Recognition of a Chloroflexota methyltransferase by a minibinder

The starting design was an 88-residue helical minibinder that lay against a methyltransferase from Chloroflexota, mainly through its third helix, the loop after it and its fourth helix. All structures and binding outcomes described here were computed, and none was measured in an experiment.

Target sequence: MARFTSPPNRDEFNRLVWDIVRQVPPGKVTTYGFIASLIPPPSGVDAGDYRAWGARWVGSAMAACPPDVPWQRVVSSQGMISLRPGSGGRRQRELLEAEGVQFDYRERIDLGRYAWDGAGEDRMKAPPQTEGEKQDG

Starting binder sequence: NNFMRSARELMREIISVVSEFRRGEISEREAKRRLVKILEELGESDELEDEVYGRVHHAWLLVRDPEIELDENLAEILEDLARGYLSQ

The two are predicted to dock like this:
């Protein structure tokens, strides 16, 4: 299993991540896994390894993101942000609320309502699969 | 600073911890433990612009993950965060 924080062509991968996140409109969110699904596995990375590590590589790209990338719009697959002291979650929540995103009584975002559908990135998108339990509306 | 370290002091400490780790002076586990604490203090700071909070948040997620090693890419992420801030 790959345990590194970056794929072989890190700079190219990071730019693809940042370009995708820039397309997420205010008032919508995406997840690390969804972003990874929009980027084909890098050359030399087998599909199983990419499935296991792609979301973490997206996280690494976000840790290096330029100032114009709306980092607040990337959340967990559960619609959650970290509200632990020191996590930056209070600021993330403030930014999202200013964009019209609502949190429920358990501090979760309803991904059925707020998840960005990926419009505008069709060319590199992996074929969708049936996922009835977690991300579909 | 007295009671609370300034953001600049915390950023300098990130560089110091990464440097100590690269020189083999501390273990990966010890480096990650110190870095998590520094990043949490930065996340509570009122001194950072929003985009810097984004980098701190995501670095914190990576460093606290026990499955993610403090490899050269993560070390560079941390140094670039700190040096970028200090160059202002």
């Amino acid at each position: 299993m790959a345990r590194f924080t970056s794929p072989p062509n890190r700079d190219e991968f990071n730019r693809l991540v940042w370009d995708i996140v820039r397309q997420v409109p205010p008032g919508k969110v995406t997840t690390y896994g969804f972003i990874a699904s929009l980027i084909p596995p890098p050359s030399g990375v087998d599909a199983g390894d990419y499935r296991a590590w792609g979301a973490r590589w997206v996280g690494s790209a976000m840790a290096a993101c330029p100032p114009d990338v709306p980092w607040q719009r990337v959340v967990s697959s559960q619609g959650m942000i970290s509200l632990r002291p020191g996590s930056g979650g209070r600021r993330q929540r403030e930014l999202l609320e200013a964009e019209g995103v609502q949190f429920d009584y358990r501090e979760r975002i309803d991904l059925g309502r707020y998840a960005w559908d990926g419009a505008g990135e069709d060319r590199m998108k992996a074929p969708p699969q049936t996922e009835g339990e977690k991300q579909d509306g | 600073n007295n009671f609370m370290r300034s953001a600049r002091e915390l950023m300098r400490e990130i560089i110091s911890v990464v440097s100590e780790f690269r020189r083999g002076e501390i273990s990966e586990r010890e480096a990650k433990r110190r870095l998590v604490k520094i990043l949490e203090e930065l996340g509570e700071s009122d001194e950072l612009e929003d985009e810097v909070y984004g980098r701190v948040h995501h670095a914190w997620l990576l460093v606290r993950d026990p499955e993610i090693e403090l490899d050269e890419n993560l070390a560079e992420i941390l140094e670039d965060l700190a040096r970028g801030y200090l160059s202002q």

The binder's third helix ran across target A63 and W71, with H58 near the middle. On one side, binder D50 paired with target R91. On the other, binder D65 and E67 paired with target R56, and binder E76 with target R10. Each trial made one or more swaps in the best binder so far, called the reference.

The first trial made D65N, in the binder loop where the aspartate formed a salt bridge with target R56. The swap seemed to diminish predicted affinity sharply, and the variant could not be placed on the target with confidence. Asparagine has nearly the shape of aspartate but no charge, so the charge was probably what mattered.

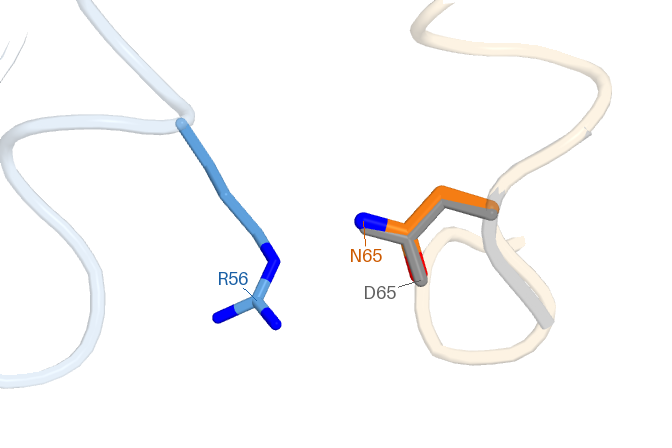
D65N beside target R56, overlaid on the reference pose, with the old side chain gray, the new one orange and target residues blue. Only one of the repeated predictions is pictured each time, with dashes for its possible hydrogen bonds; the text goes by what most predictions agree on, which may be fewer bonds.

D50G removed a third-helix side chain that paired with target R91, packed against L95 and hydrogen bonded to the backbone of W71. With it in place, the modelled binder appeared to underperform the reference. Glycine only grazed target W71, and a new salt bridge from binder E69 to target R3 did not compensate. The lost anchoring likely explained this, although glycine also tends to destabilize helices.

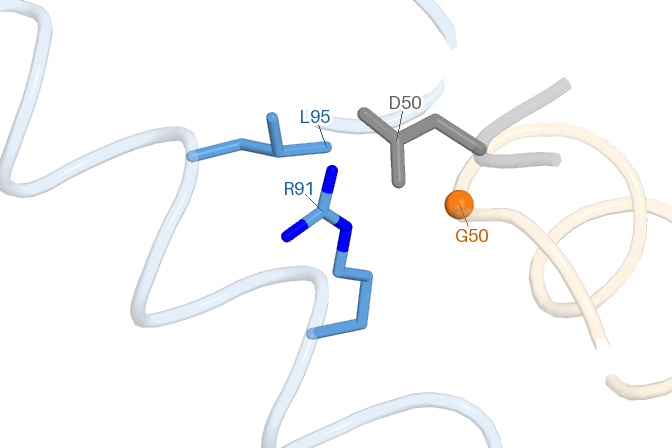
D50G with target R91 and L95.

Next came R55M, where the third-helix arginine lay against target A63 and hydrogen bonded to the backbone of C65. Relative to the reference, predicted affinity was greatly lowered, and no reliable pose emerged. Methionine keeps a long, flexible chain but cannot donate a hydrogen bond, which suggested that the target backbone needed arginine's polar tip.

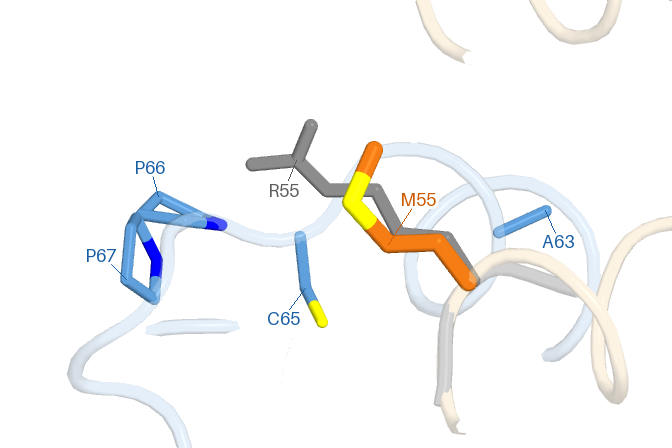
R55M overlaid on the reference pose, with target A63, C65, P66 and P67.

H58Q replaced the central histidine, which hydrogen bonded to target Y32 and packed against Y32, M62, A63 and W71. Once it was made, the binder was expected to grip far more loosely than the reference. Glutamine kept all these contacts except the one with W71. A flexible chain may have suited the site less well than a compact ring.

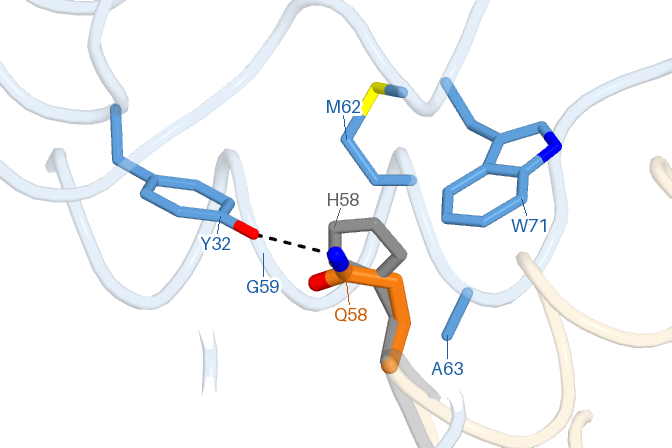
H58Q among target Y32, G59, M62, A63 and W71.

Y53D+H58M+I68Q changed that histidine again, along with a tyrosine resting on target R91 and a loop isoleucine resting on target R56. Next to the reference, the variant was predicted to bind much worse. Binder D53 found a salt bridge with target R84, but M58 made no hydrogen bond to Y32, and Q68 merely brushed S60. Binder R55 and N73 also lost bonds to the target backbone. The interface seemed to have shifted, and no single swap could be blamed.

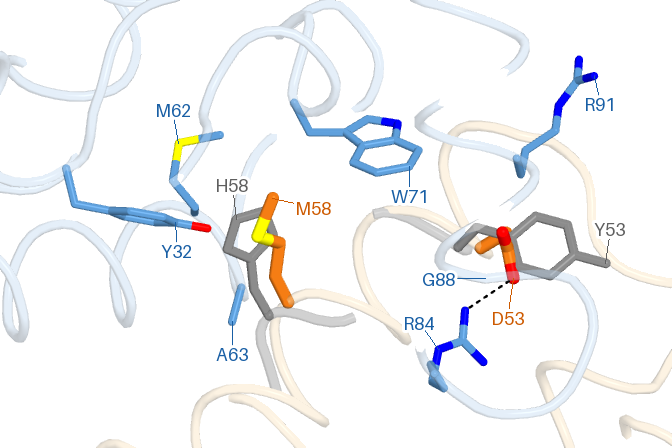
H58M and Y53D with target Y32, M62, A63, W71, R84 and R91.

H58N put a shorter amide in place of the histidine between target Y32 and W71. It seemed to enhance predicted affinity, and the variant became the reference. Asparagine kept the hydrogen bond to Y32 and the packing on M62 and A63. Binder Y53 now lay against target W71, and binder N73 bonded to target S60. Since glutamine had also given up W71, that loss alone could not explain its result. More likely, a short polar side chain reached Y32 while letting its neighbors settle closer.

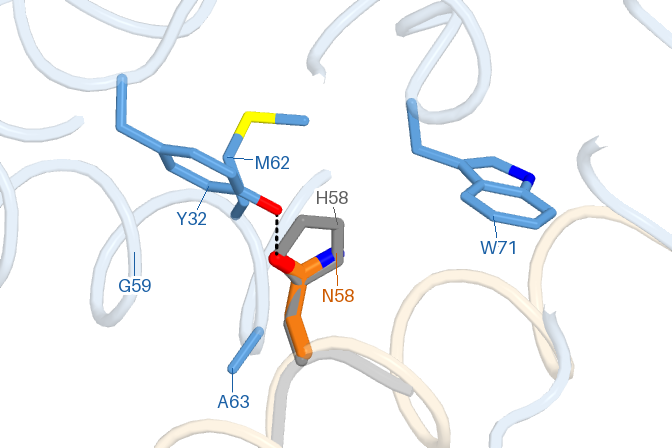
H58N among target Y32, G59, M62, A63 and W71.

G54A+E69K+E76D altered a third-helix glycine that skimmed target M62 and W71, a loop glutamate lying against target A2, and the fourth-helix partner of target R10. With these in place, the modelled binder appeared to fall far short of the reference, and its position was uncertain. A methyl group may have crowded W71, lysine may have been repelled by the target's nearby R3, or aspartate may have been too short for R10.

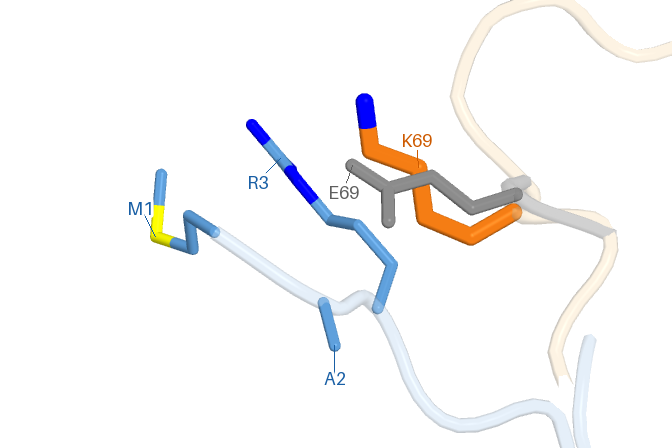
E69K overlaid on the reference pose, with target M1, A2 and R3.

The next trial, G54L+L62T+E69D, revisited binder G54 and E69 and also changed the third-helix leucine covering target G59 and S60. Predicted affinity was greatly lowered, again without a dependable pose. Both variants that enlarged G54 had fared poorly, consistent with a tight space there, but both also changed E69 and another position, leaving the cause open.

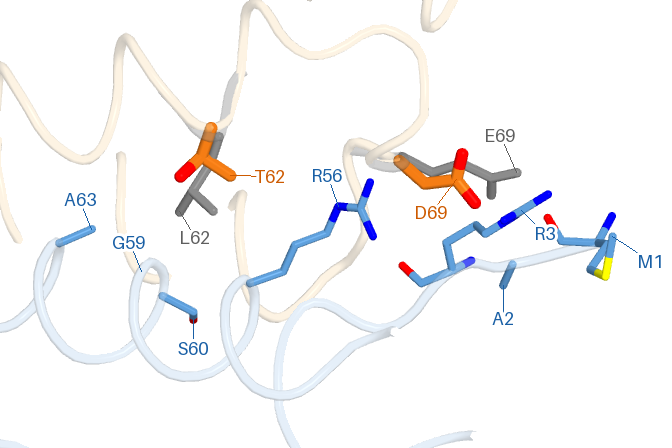
L62T and E69D overlaid on the reference pose, with target M1, A2, R3, R56, G59, S60 and A63.

R55F put an aromatic ring where the arginine lay along target A63 and A64 and bonded to the backbone of C65. Once it was made, the binder was expected to hold the target far more weakly, and it found no convincing placement. Phenylalanine, like methionine, offers nonpolar surface without a donor, strengthening the inference that packing alone was insufficient here.

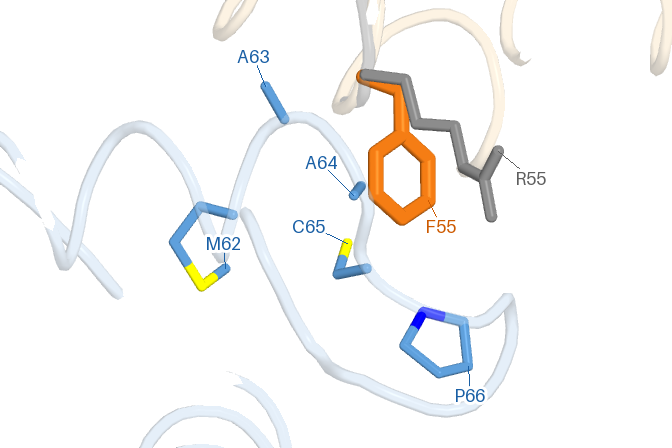
R55F overlaid on the reference pose, with target M62, A63, A64, C65 and P66.

G43F added a ring to the binder's second helix, where glycine had only light contact with target G86 and G88. Next to the reference, the variant was predicted to bind about equally well, and it was not kept. Phenylalanine packed along target G86, S87 and G88, but binder E40 lost a salt bridge to target R84, and binder N73 its bond to target S60. Gains and losses may have cancelled.

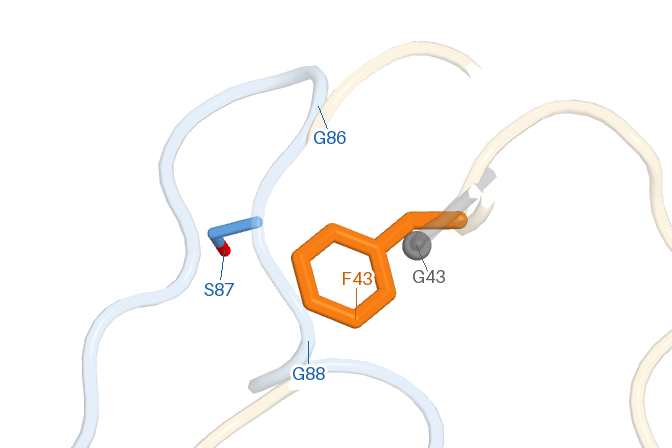
G43F with target G86, S87 and G88.

E40Q neutralized the second-helix glutamate that paired with target R84 and rested on G86. It seemed to enhance predicted affinity and was carried forward. Glutamine touched target R84, G86 and S87 only lightly, so the contacts did not explain the gain. Exposed salt bridges often contribute little, because water solvates the separated charges well.

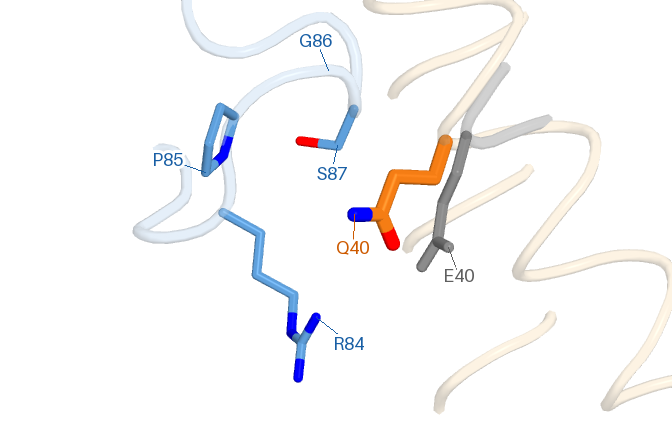
E40Q with target R84, P85, G86 and S87.

L39H+D46E+E67W changed binder residues that grazed target G86 and R90, respectively, and the loop glutamate paired with target R56. With these in place, the modelled binder appeared to underperform the reference. Binder H39 remained marginal and E46 gained a salt bridge with target R90, while W67 only brushed target R3, W53 and R56. Losing an acid beside R56 was a plausible cause, echoing D65N, though the trial did not isolate it.

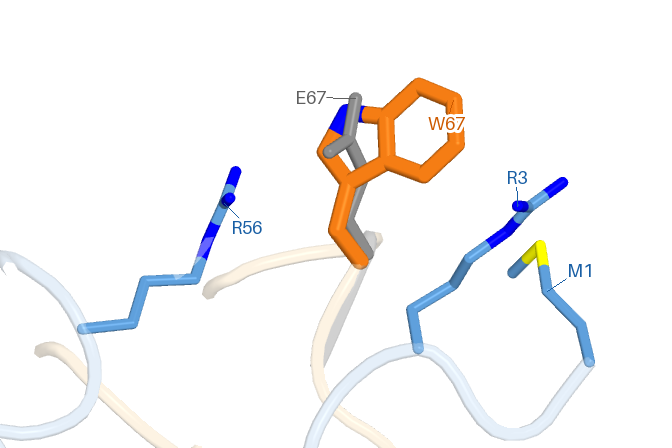
E67W with target M1, R3 and R56.

S45D+L62F+E69T involved a loop serine with no lasting target contact, the leucine over target G59 and S60, and the glutamate at the edge of target R3 and T5. Predicted affinity fell far below that of the reference, and no trustworthy pose was found. Phenylalanine may have been too bulky for that stretch of target helix, but the other swaps could also have contributed.

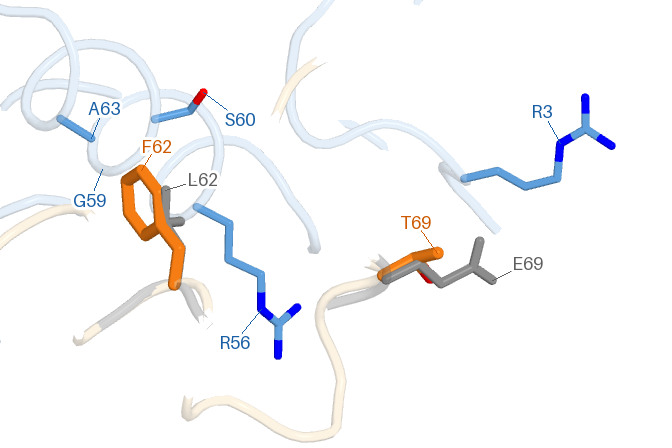
L62F and E69T overlaid on the reference pose, with target R3, R56, G59, S60 and A63.

Q40E+E51N+H57L restored the glutamate near target R84 and changed two third-helix residues. Binder E51 had rested on target P67, while H57 had packed against target W71 and bonded to Q92 and the backbone of S87. Once these swaps were made, the binder was expected to grip more tightly, and it became the reference. E40 regained its salt bridge, N51 stayed on P67, and L57 packed against W71 and S87. Binder R55 moved its backbone bond from target C65 to A63, while binder W60 and L74 gained packing on target S82 and T5. The benefit may have come from this broader reseating, and could not be assigned to one swap.

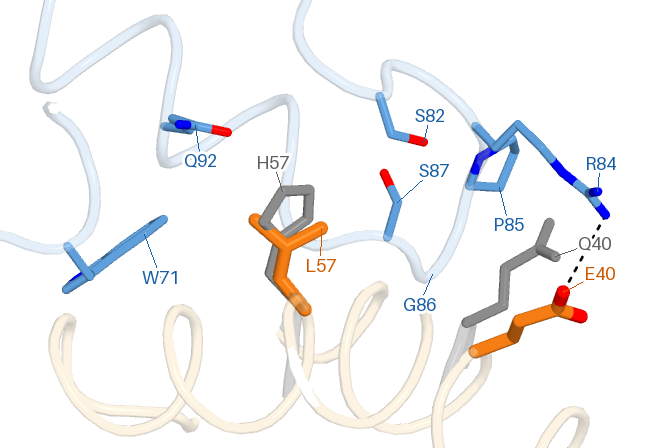
H57L and Q40E with target W71, S82, R84, P85, G86, S87 and Q92.

L57S shrank the new leucine that lay against target W71 and S87. Next to the reference, the variant was predicted to bind about equally well, so leucine stayed. Serine hydrogen bonded to the backbone of S87, while binder L74 lost its packing on target T5. The site apparently accepted either nonpolar packing or a small polar contact.

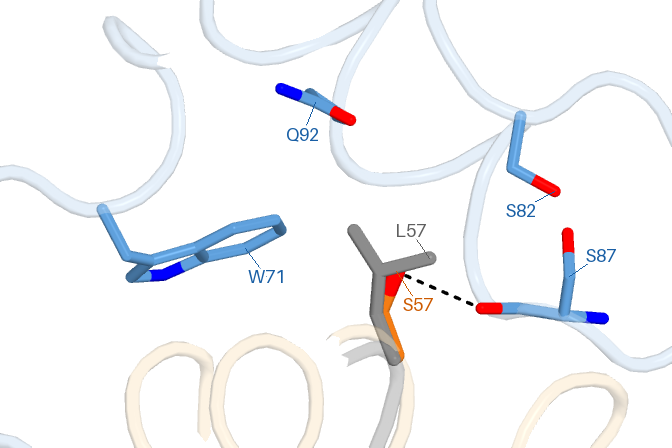
L57S with target W71, S82, S87 and Q92.

L62Q changed only the leucine over target G59 and S60. It seemed to diminish predicted affinity severely, leaving no credible pose. Glycine and serine leave a shallow patch on a helix that leucine can cover, whereas an amide there would probably shed water without finding good partners. Together with the threonine and phenylalanine variants, this suggested a need for an aliphatic side chain of about leucine's size.

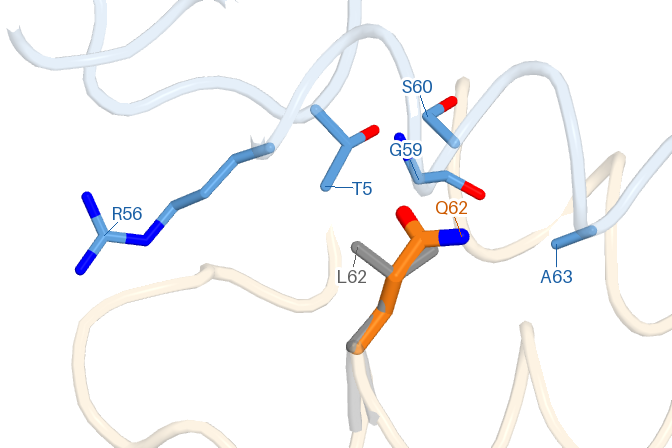
L62Q overlaid on the reference pose, with target T5, R56, G59, S60 and A63.

E40L again removed the glutamate paired with target R84 and resting on G86. With it in place, the modelled binder appeared to match the reference, and glutamate was retained. Leucine packed against target S87 instead. As with glutamine, the salt bridge appeared dispensable.

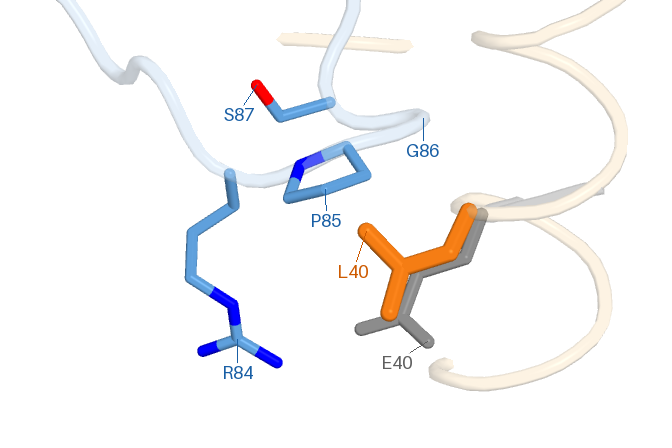
E40L with target R84, P85, G86 and S87.

The best design overall carried E51N+H57L+H58N, with position 40 back at its original glutamate. It was predicted to bind far better than the starting design, and its interface was modelled with confidence.

Final binder sequence: NNFMRSARELMREIISVVSEFRRGEISEREAKRRLVKILEELGESDELEDNVYGRVLNAWLLVRDPEIELDENLAEILEDLARGYLSQ

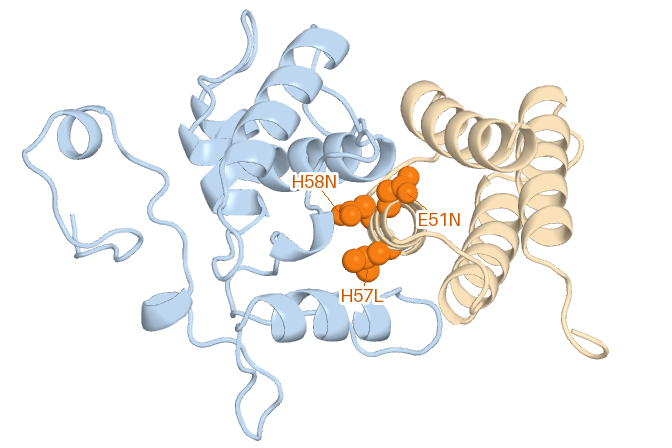
The whole final complex, with the target pale blue, the binder pale orange and side chains that differ from the start as orange spheres.

For this target, the predictions favored a binder with a short polar asparagine at 58 bonding to target Y32, an arginine at 55 bonding to the target backbone, and a leucine at 62 covering target G59 and S60. They also favored aspartates at 65 and 50, facing target R56 and R91. Evidence for keeping binder Y53, G54, E67, I68, E69 and E76 was weaker, coming only from combined swaps, as did the evidence for N51. Binder positions 40, 43 and 57, along the target's R84 to G88 loop, were more tolerant, and added contact there did not ensure a predicted gain. The changes to avoid were removing the acids at 50 and 65, making 55 nonpolar, making 62 polar, and placing a long flexible side chain at 58.